Substitutions in a minibinder against succinate dehydrogenase assembly factor 2

The target was succinate dehydrogenase assembly factor 2 from Moraxella.

Target sequence: MSKEPTLHQRRIIYQARRGLKELDYYIDPYVKEHYLLADDDEQSAFERLLGYEDPDLLLFFLGQDSPDDEKVAHLIQKIKTLKYA

Starting binder sequence: SKDEAAREFMALFEEFRKQKGLEGYARFVGKRSDRALELARRVVEAYRGKMTPDTLSVFEETRRAVEGGASSTDLMLLIHKLGRRLEKALAQ

The predicted pose of the binder on its target:
Amino acid sequence: MSKEPTLHQRRIIYQARRGLKELDYYIDPYVKEHYLLADDDEQSAFERLLGYEDPDLLLFFLGQDSPDDEKVAHLIQKIKTLKYA
Amino acid sequence: SKDEAAREFMALFEEFRKQKGLEGYARFVGKRSDRALELARRVVEAYRGKMTPDTLSVFEETRRAVEGGASSTDLMLLIHKLGRRLEKALAQ
Repeated sequence: MSKEPTLHQRRIIYQARRGLKELDYYIDPYVKEHYLLADDDEQSAFERLLGYEDPDLLLFFLGQDSPDDEKVAHLIQKIKTLKYA
Repeated sequence: SKDEAAREFMALFEEFRKQKGLEGYARFVGKRSDRALELARRVVEAYRGKMTPDTLSVFEETRRAVEGGASSTDLMLLIHKLGRRLEKALAQ
């Protein structure tokens, strides 16, 4: 298993930093420890997750709203669970 | 007209979405929450047949928060949540 990212994956990792403490709290550990090890489907879902606006993402992580995209919704729950492990 | 309320609400929501960071969202909504609520009320009344129970619930939650003097931080999330639902309803 290679841990070296492709150019696309490097771009996604760079874009994943939102610059908001409340969002980076959830997103940074996932990018550092899980994104490159995820299968293509989960990586694609993460890329779509990054397409949501900051207020949407904050609502999702706080459990106050859910995305229409079911795979993104599952990924948000996974990311939240990683913080509790 | 009915379309006027929808256009005004969506224009306000577009300006809100252009703000930067949580402080920007909160500052924008601080003195505009009464107007945002009034426009949303007109949209809900004019387009009642397109409103889901969820959208009406979020509208009521937002109304209670505005009238109860909730902080701009709490209001910016509610107004974003309401705005997305009204945007979806109007796109039907």

All structures and outcomes below are computational predictions, and none was tested experimentally.

1. The first variant carried R84D. In the starting binder, the initial parent, R84 on helix 4 formed a salt bridge with target D56. The variant was predicted to bind far more weakly than the parent. No reliable binding mode emerged, probably because the substitution replaced an attractive charge pair with two facing carboxylates.

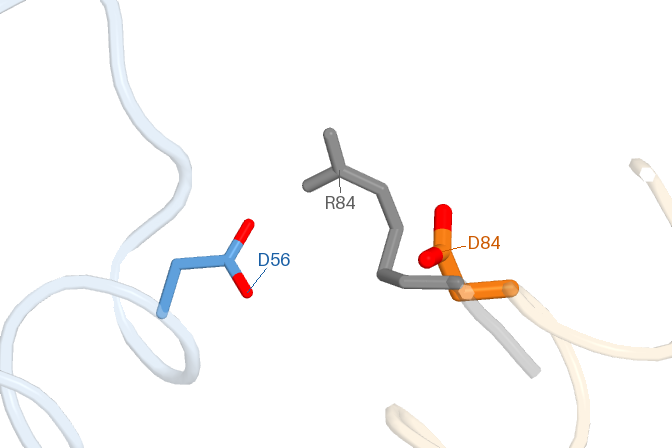
R84D near target D56, with the old side chain in gray, the new one in orange and target residues in blue. Dashes in these pictures mark polar contacts in a single prediction; the text counts only contacts that most of the models share.

2. R17I, L22V and R84K were combined. Binder R17 (helix 1) had paired with target E53, L22 (helix 2) had contacted target L58, and R84 had paired with D56. All told, the variant bound much more weakly in the model. Its placement was uncertain. Lysine preserved the charge at 84, but its shorter reach, the uncharged isoleucine or the smaller valine could each have contributed.

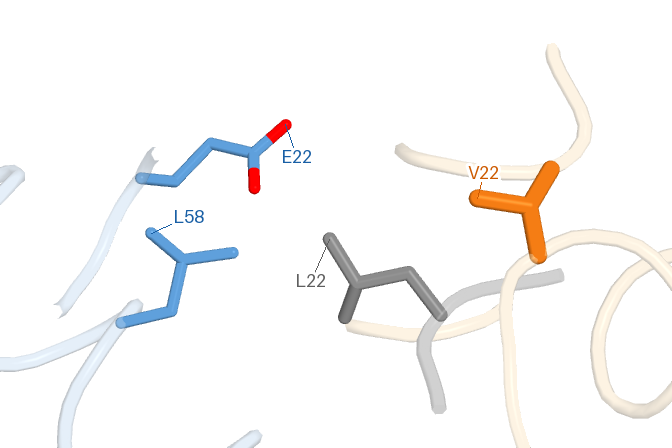
L22V, overlaid on the parent's pose, with target E22 and L58.

3. L22N, H80R and K81S were introduced together. Binder L22 had touched target L58. On helix 4, H80 had rested against target P55 and hydrogen-bonded to D56, while K81 had lain against target L59 and hydrogen-bonded to the Q64 backbone. The variant's predicted grip loosened sharply. No dependable complex was obtained, and the effects of disturbing these three sites could not be separated.

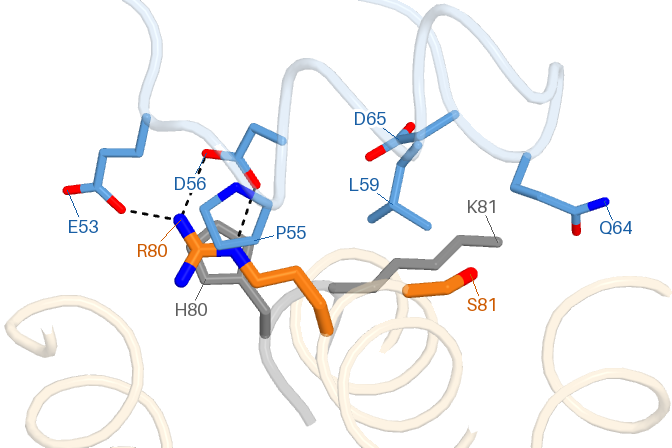
H80R and K81S with target E53, P55, D56, L59, Q64 and D65.

4. L22M replaced the binder leucine that contacted target L58. The variant and the parent were predicted to bind about equally, and the parent was retained. M22 kept the L58 contact and also reached target L20. A flexible hydrophobic side chain apparently substituted for leucine here, although the extra contact brought no evident gain.

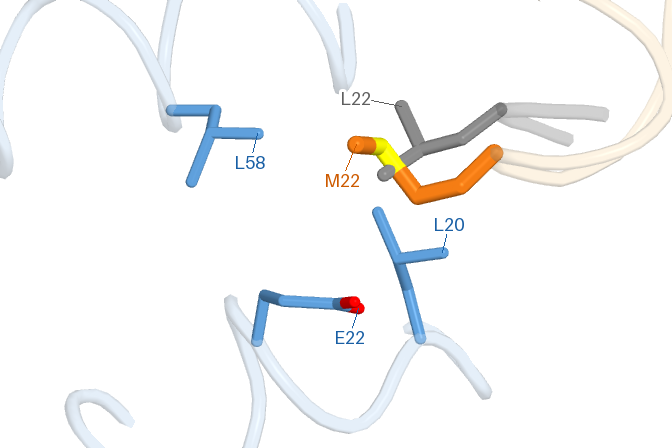
L22M with target L20, E22 and L58.

5. L77F altered a helix 4 residue that sat against target P55, L58 and L59. Overall, the variant was computed to bind the target more weakly. It could not be positioned with confidence. Since phenylalanine is also hydrophobic, the likely problem was shape, with a rigid ring fitting this patch less well than leucine.

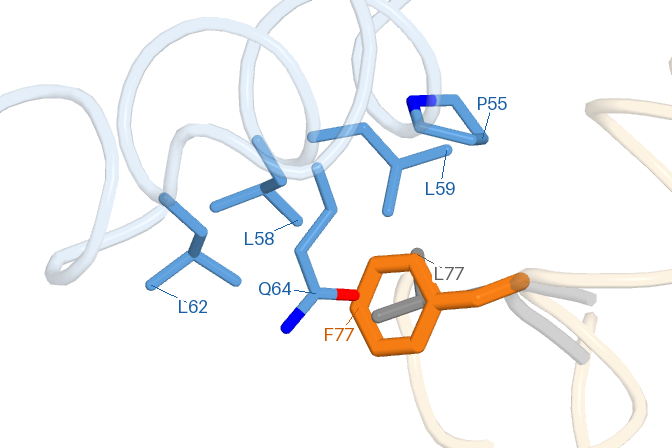
L77F with target P55, L58, L59, L62 and Q64.

6. K81S was tested alone, changing the lysine that touched target L59 and the Q64 backbone. The modelled grip on the target loosened greatly. No credible pose remained. Serine was probably too short to supply either lysine's nonpolar stem or its terminal hydrogen bond, and this substitution could have sufficed to explain variant 3.

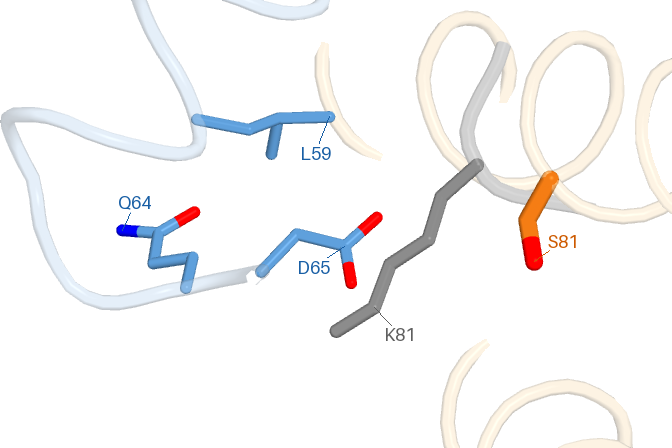
K81S, overlaid on the parent's pose, with target L59, Q64 and D65.

7. This variant combined R17L, Y25A and R84Q. The two arginines had formed salt bridges with target E53 and D56, respectively, and Y25 on helix 2 had leaned on target P55. It was predicted to bind far less tightly than the parent. Its orientation was unresolved. Removing two positive charges and an aromatic ring plausibly cost both electrostatic attraction and packing.

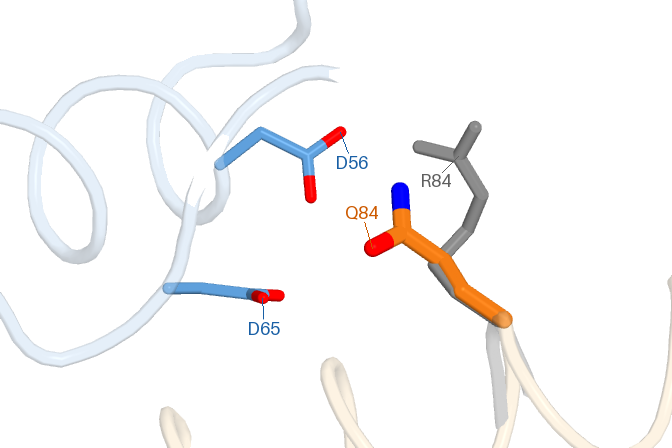
R84Q, overlaid on the parent's pose, with target D56 and D65.

8. G21I, Y25M and L77I came next. Binder G21, in a loop, had only grazed target L20; Y25 had contacted P55, and L77 had contacted P55, L58 and L59. In sum, predicted binding was much weaker. The model gave no trustworthy arrangement. All three replacements were hydrophobic, suggesting that this property alone was insufficient, although a loop strained by losing glycine was another possibility.

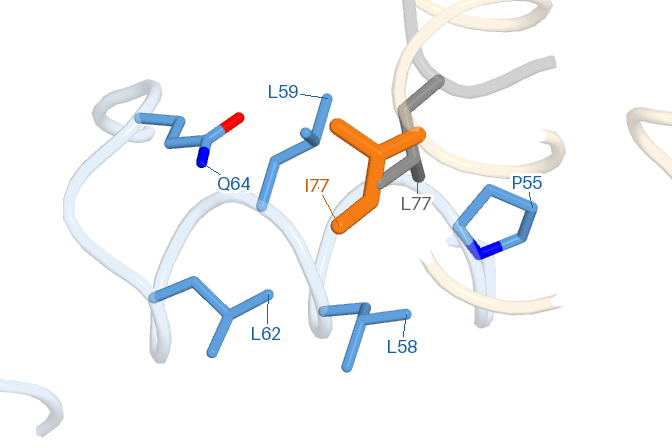
L77I with target P55, L58, L59, L62 and Q64.

9. M76F changed a helix 4 residue with no consistent target contact. The variant's predicted grip tightened, and it became the new parent. F76 also lacked a persistent contact, so its contacts did not explain the gain. The ring may have acted indirectly, through packing within the binder.

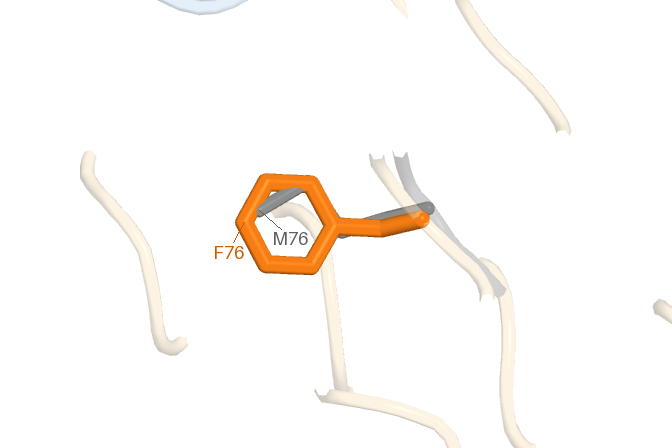
M76F, with no target residue close enough to be drawn.

10. F13L, F16M and L22M were added to the M76F parent. Binder F13 and F16, on helix 1, had made no stable target contacts, while L22 touched target L20 and E22 in this background. The variant was predicted to bind far tighter and was carried forward as the parent.

L13 and M16 still had no lasting target contacts, and M22 lay against target L58. Binder F76 gained a contact with P55 as L77 lost it, and R84 gained a salt bridge with E53 as R17 lost its own. Repacking within the binder may have reseated the interface. No single substitution could be credited, and L22M alone had been neutral in the starting binder.

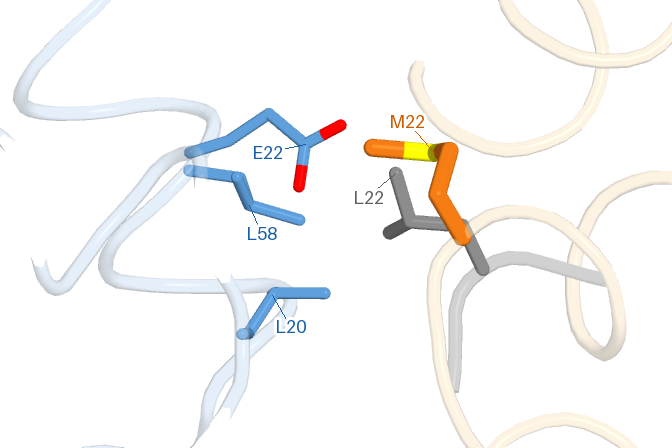
L22M with target L20, E22 and L58.

11. Y25N replaced the binder tyrosine resting on target P55. Taken as a whole, the variant bound much more weakly in the prediction. N25 made no sustained target contact, and binder K81 lost its contact with L59, although M22 gained one with L20. Aromatic rings stack well against proline, and the small, polar asparagine probably could not provide that support.

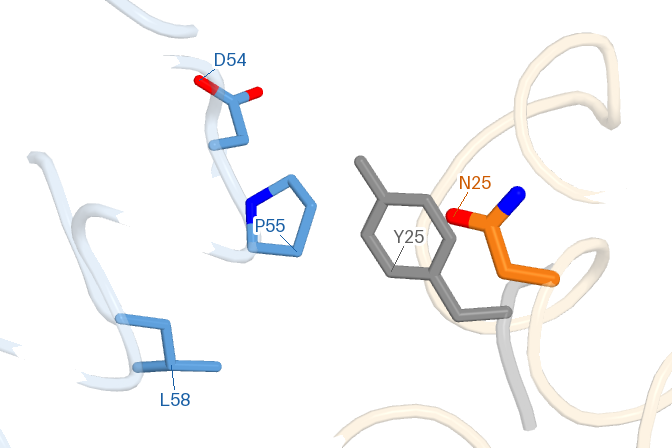
Y25N with target D54, P55 and L58.

12. Y25S, F76W and L77Y were combined. Binder Y25 and F76 had both contacted target P55, and L77 now sat against target L59 and L62. The computed grip loosened markedly. No well-defined complex resulted. Loss of the ring at 25 and crowding at 76 or 77 were both plausible causes, in keeping with the single substitutions Y25N and L77F.

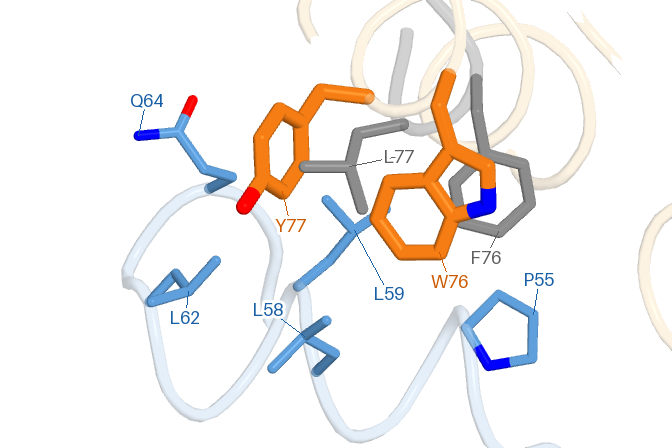
L77Y and F76W with target P55, L58, L59, L62 and Q64.

13. This variant carried R17Q, F76T and R85H. Binder R17 had only brushed target E53, F76 had touched P55, and R85 on helix 4 had formed a salt bridge with target D65. It was expected to bind far more weakly than the parent. Its docking was uncertain. Given the marginal contact of R17, the smaller threonine and the mostly uncharged histidine were the likelier causes.

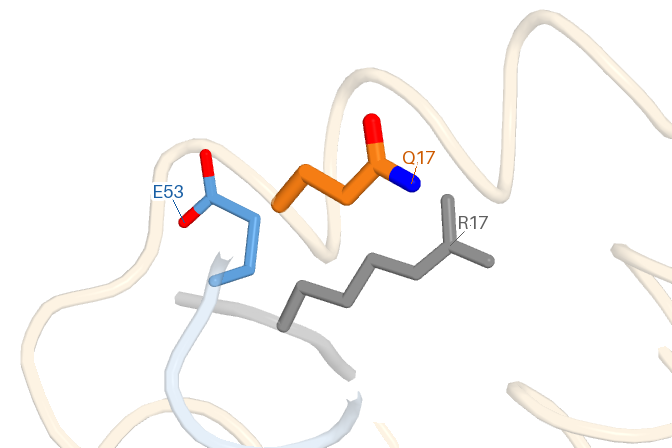
R17Q with target E53.

14. Y25L, R84Y and R85K were made together. Binder Y25 had contacted target P55, R84 had bridged E53 and D56, and R85 had paired with D65. All told, modelled binding fell steeply. No convincing pose was found. Losing the ring at 25 and the charge at 84 could have accounted for this, leaving open whether lysine would serve at 85.

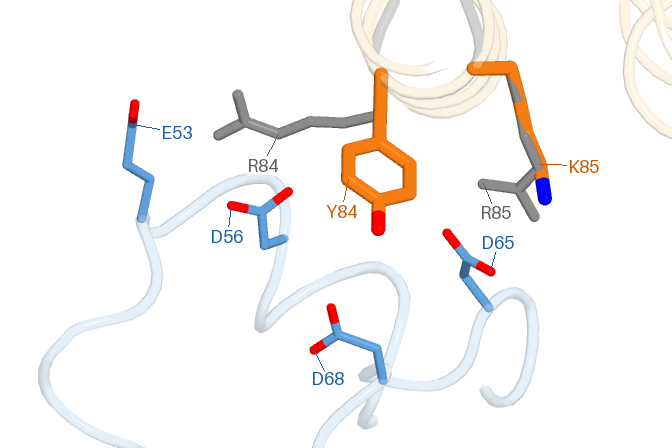
R84Y and R85K, overlaid on the parent's pose, with target E53, D56, D65 and D68.

15. H80N, K81V and R85P all fell on helix 4. H80 had engaged target P55 and D56; K81 had engaged L59, D65 and the Q64 backbone; and R85 had paired with D65. The variant's predicted hold loosened greatly. It had no reliable placement. Two positive charges were removed, and proline may also have distorted the helix.

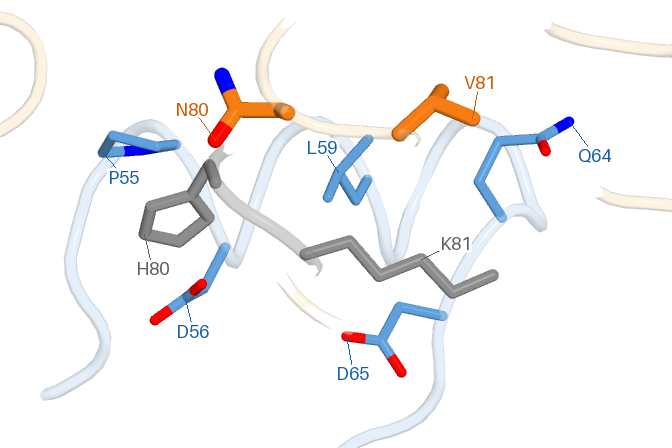
H80N and K81V with target P55, D56, L59, Q64 and D65.

16. R17M, F76L and R85L were combined. Binder R17 had skimmed target E53, F76 had rested on P55, and R85 had paired with D65. The variant was predicted to bind much less tightly than the parent. Its binding mode was undetermined. As in variant 13, the ring at 76 and the charges at 17 and 85 were lost together, so their roles could not be distinguished.

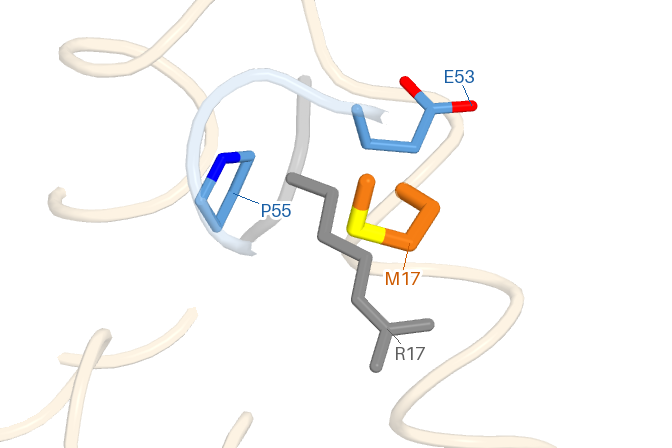
R17M with target E53 and P55.

The best design overall was variant 10, which carried F13L, F16M, L22M and M76F. It had a confidently modelled interface and was predicted to bind far more strongly than the starting binder.

Final binder sequence: SKDEAAREFMALLEEMRKQKGMEGYARFVGKRSDRALELARRVVEAYRGKMTPDTLSVFEETRRAVEGGASSTDLFLLIHKLGRRLEKALAQ

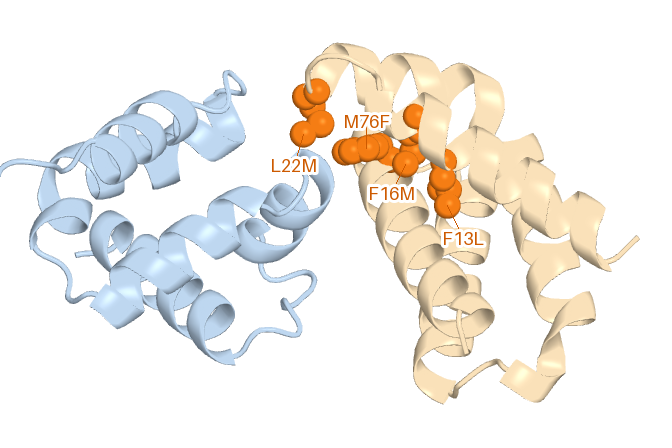
The final complex, with the target in pale blue, the binder in pale orange and side chains that differ from the start as orange spheres.

The predictions favored a binder that covered the target's nonpolar P55, L58, L59 and L62 and met the neighboring acidic residues with positive charge. On helix 2, this meant methionine or leucine at 22 near L58 and tyrosine at 25 against P55. On helix 4, it meant phenylalanine at 76 beside P55, leucine at 77 against L59 and L62, a long lysine at 81 reaching L59, D65 and the Q64 backbone, and arginine at 84 pairing with E53 and D56. Binder H80, hydrogen-bonded to D56, and R85, paired with D65, completed the interface, although neither was varied alone.

The single substitutions argued against an acid at 84, small polar residues at 25 or 81, and an aromatic ring at 77. Both predicted gains involved hydrophobic positions that had lacked stable target contacts, so the models favored keeping the contacting side chains' chemistry while adjusting the packing around them.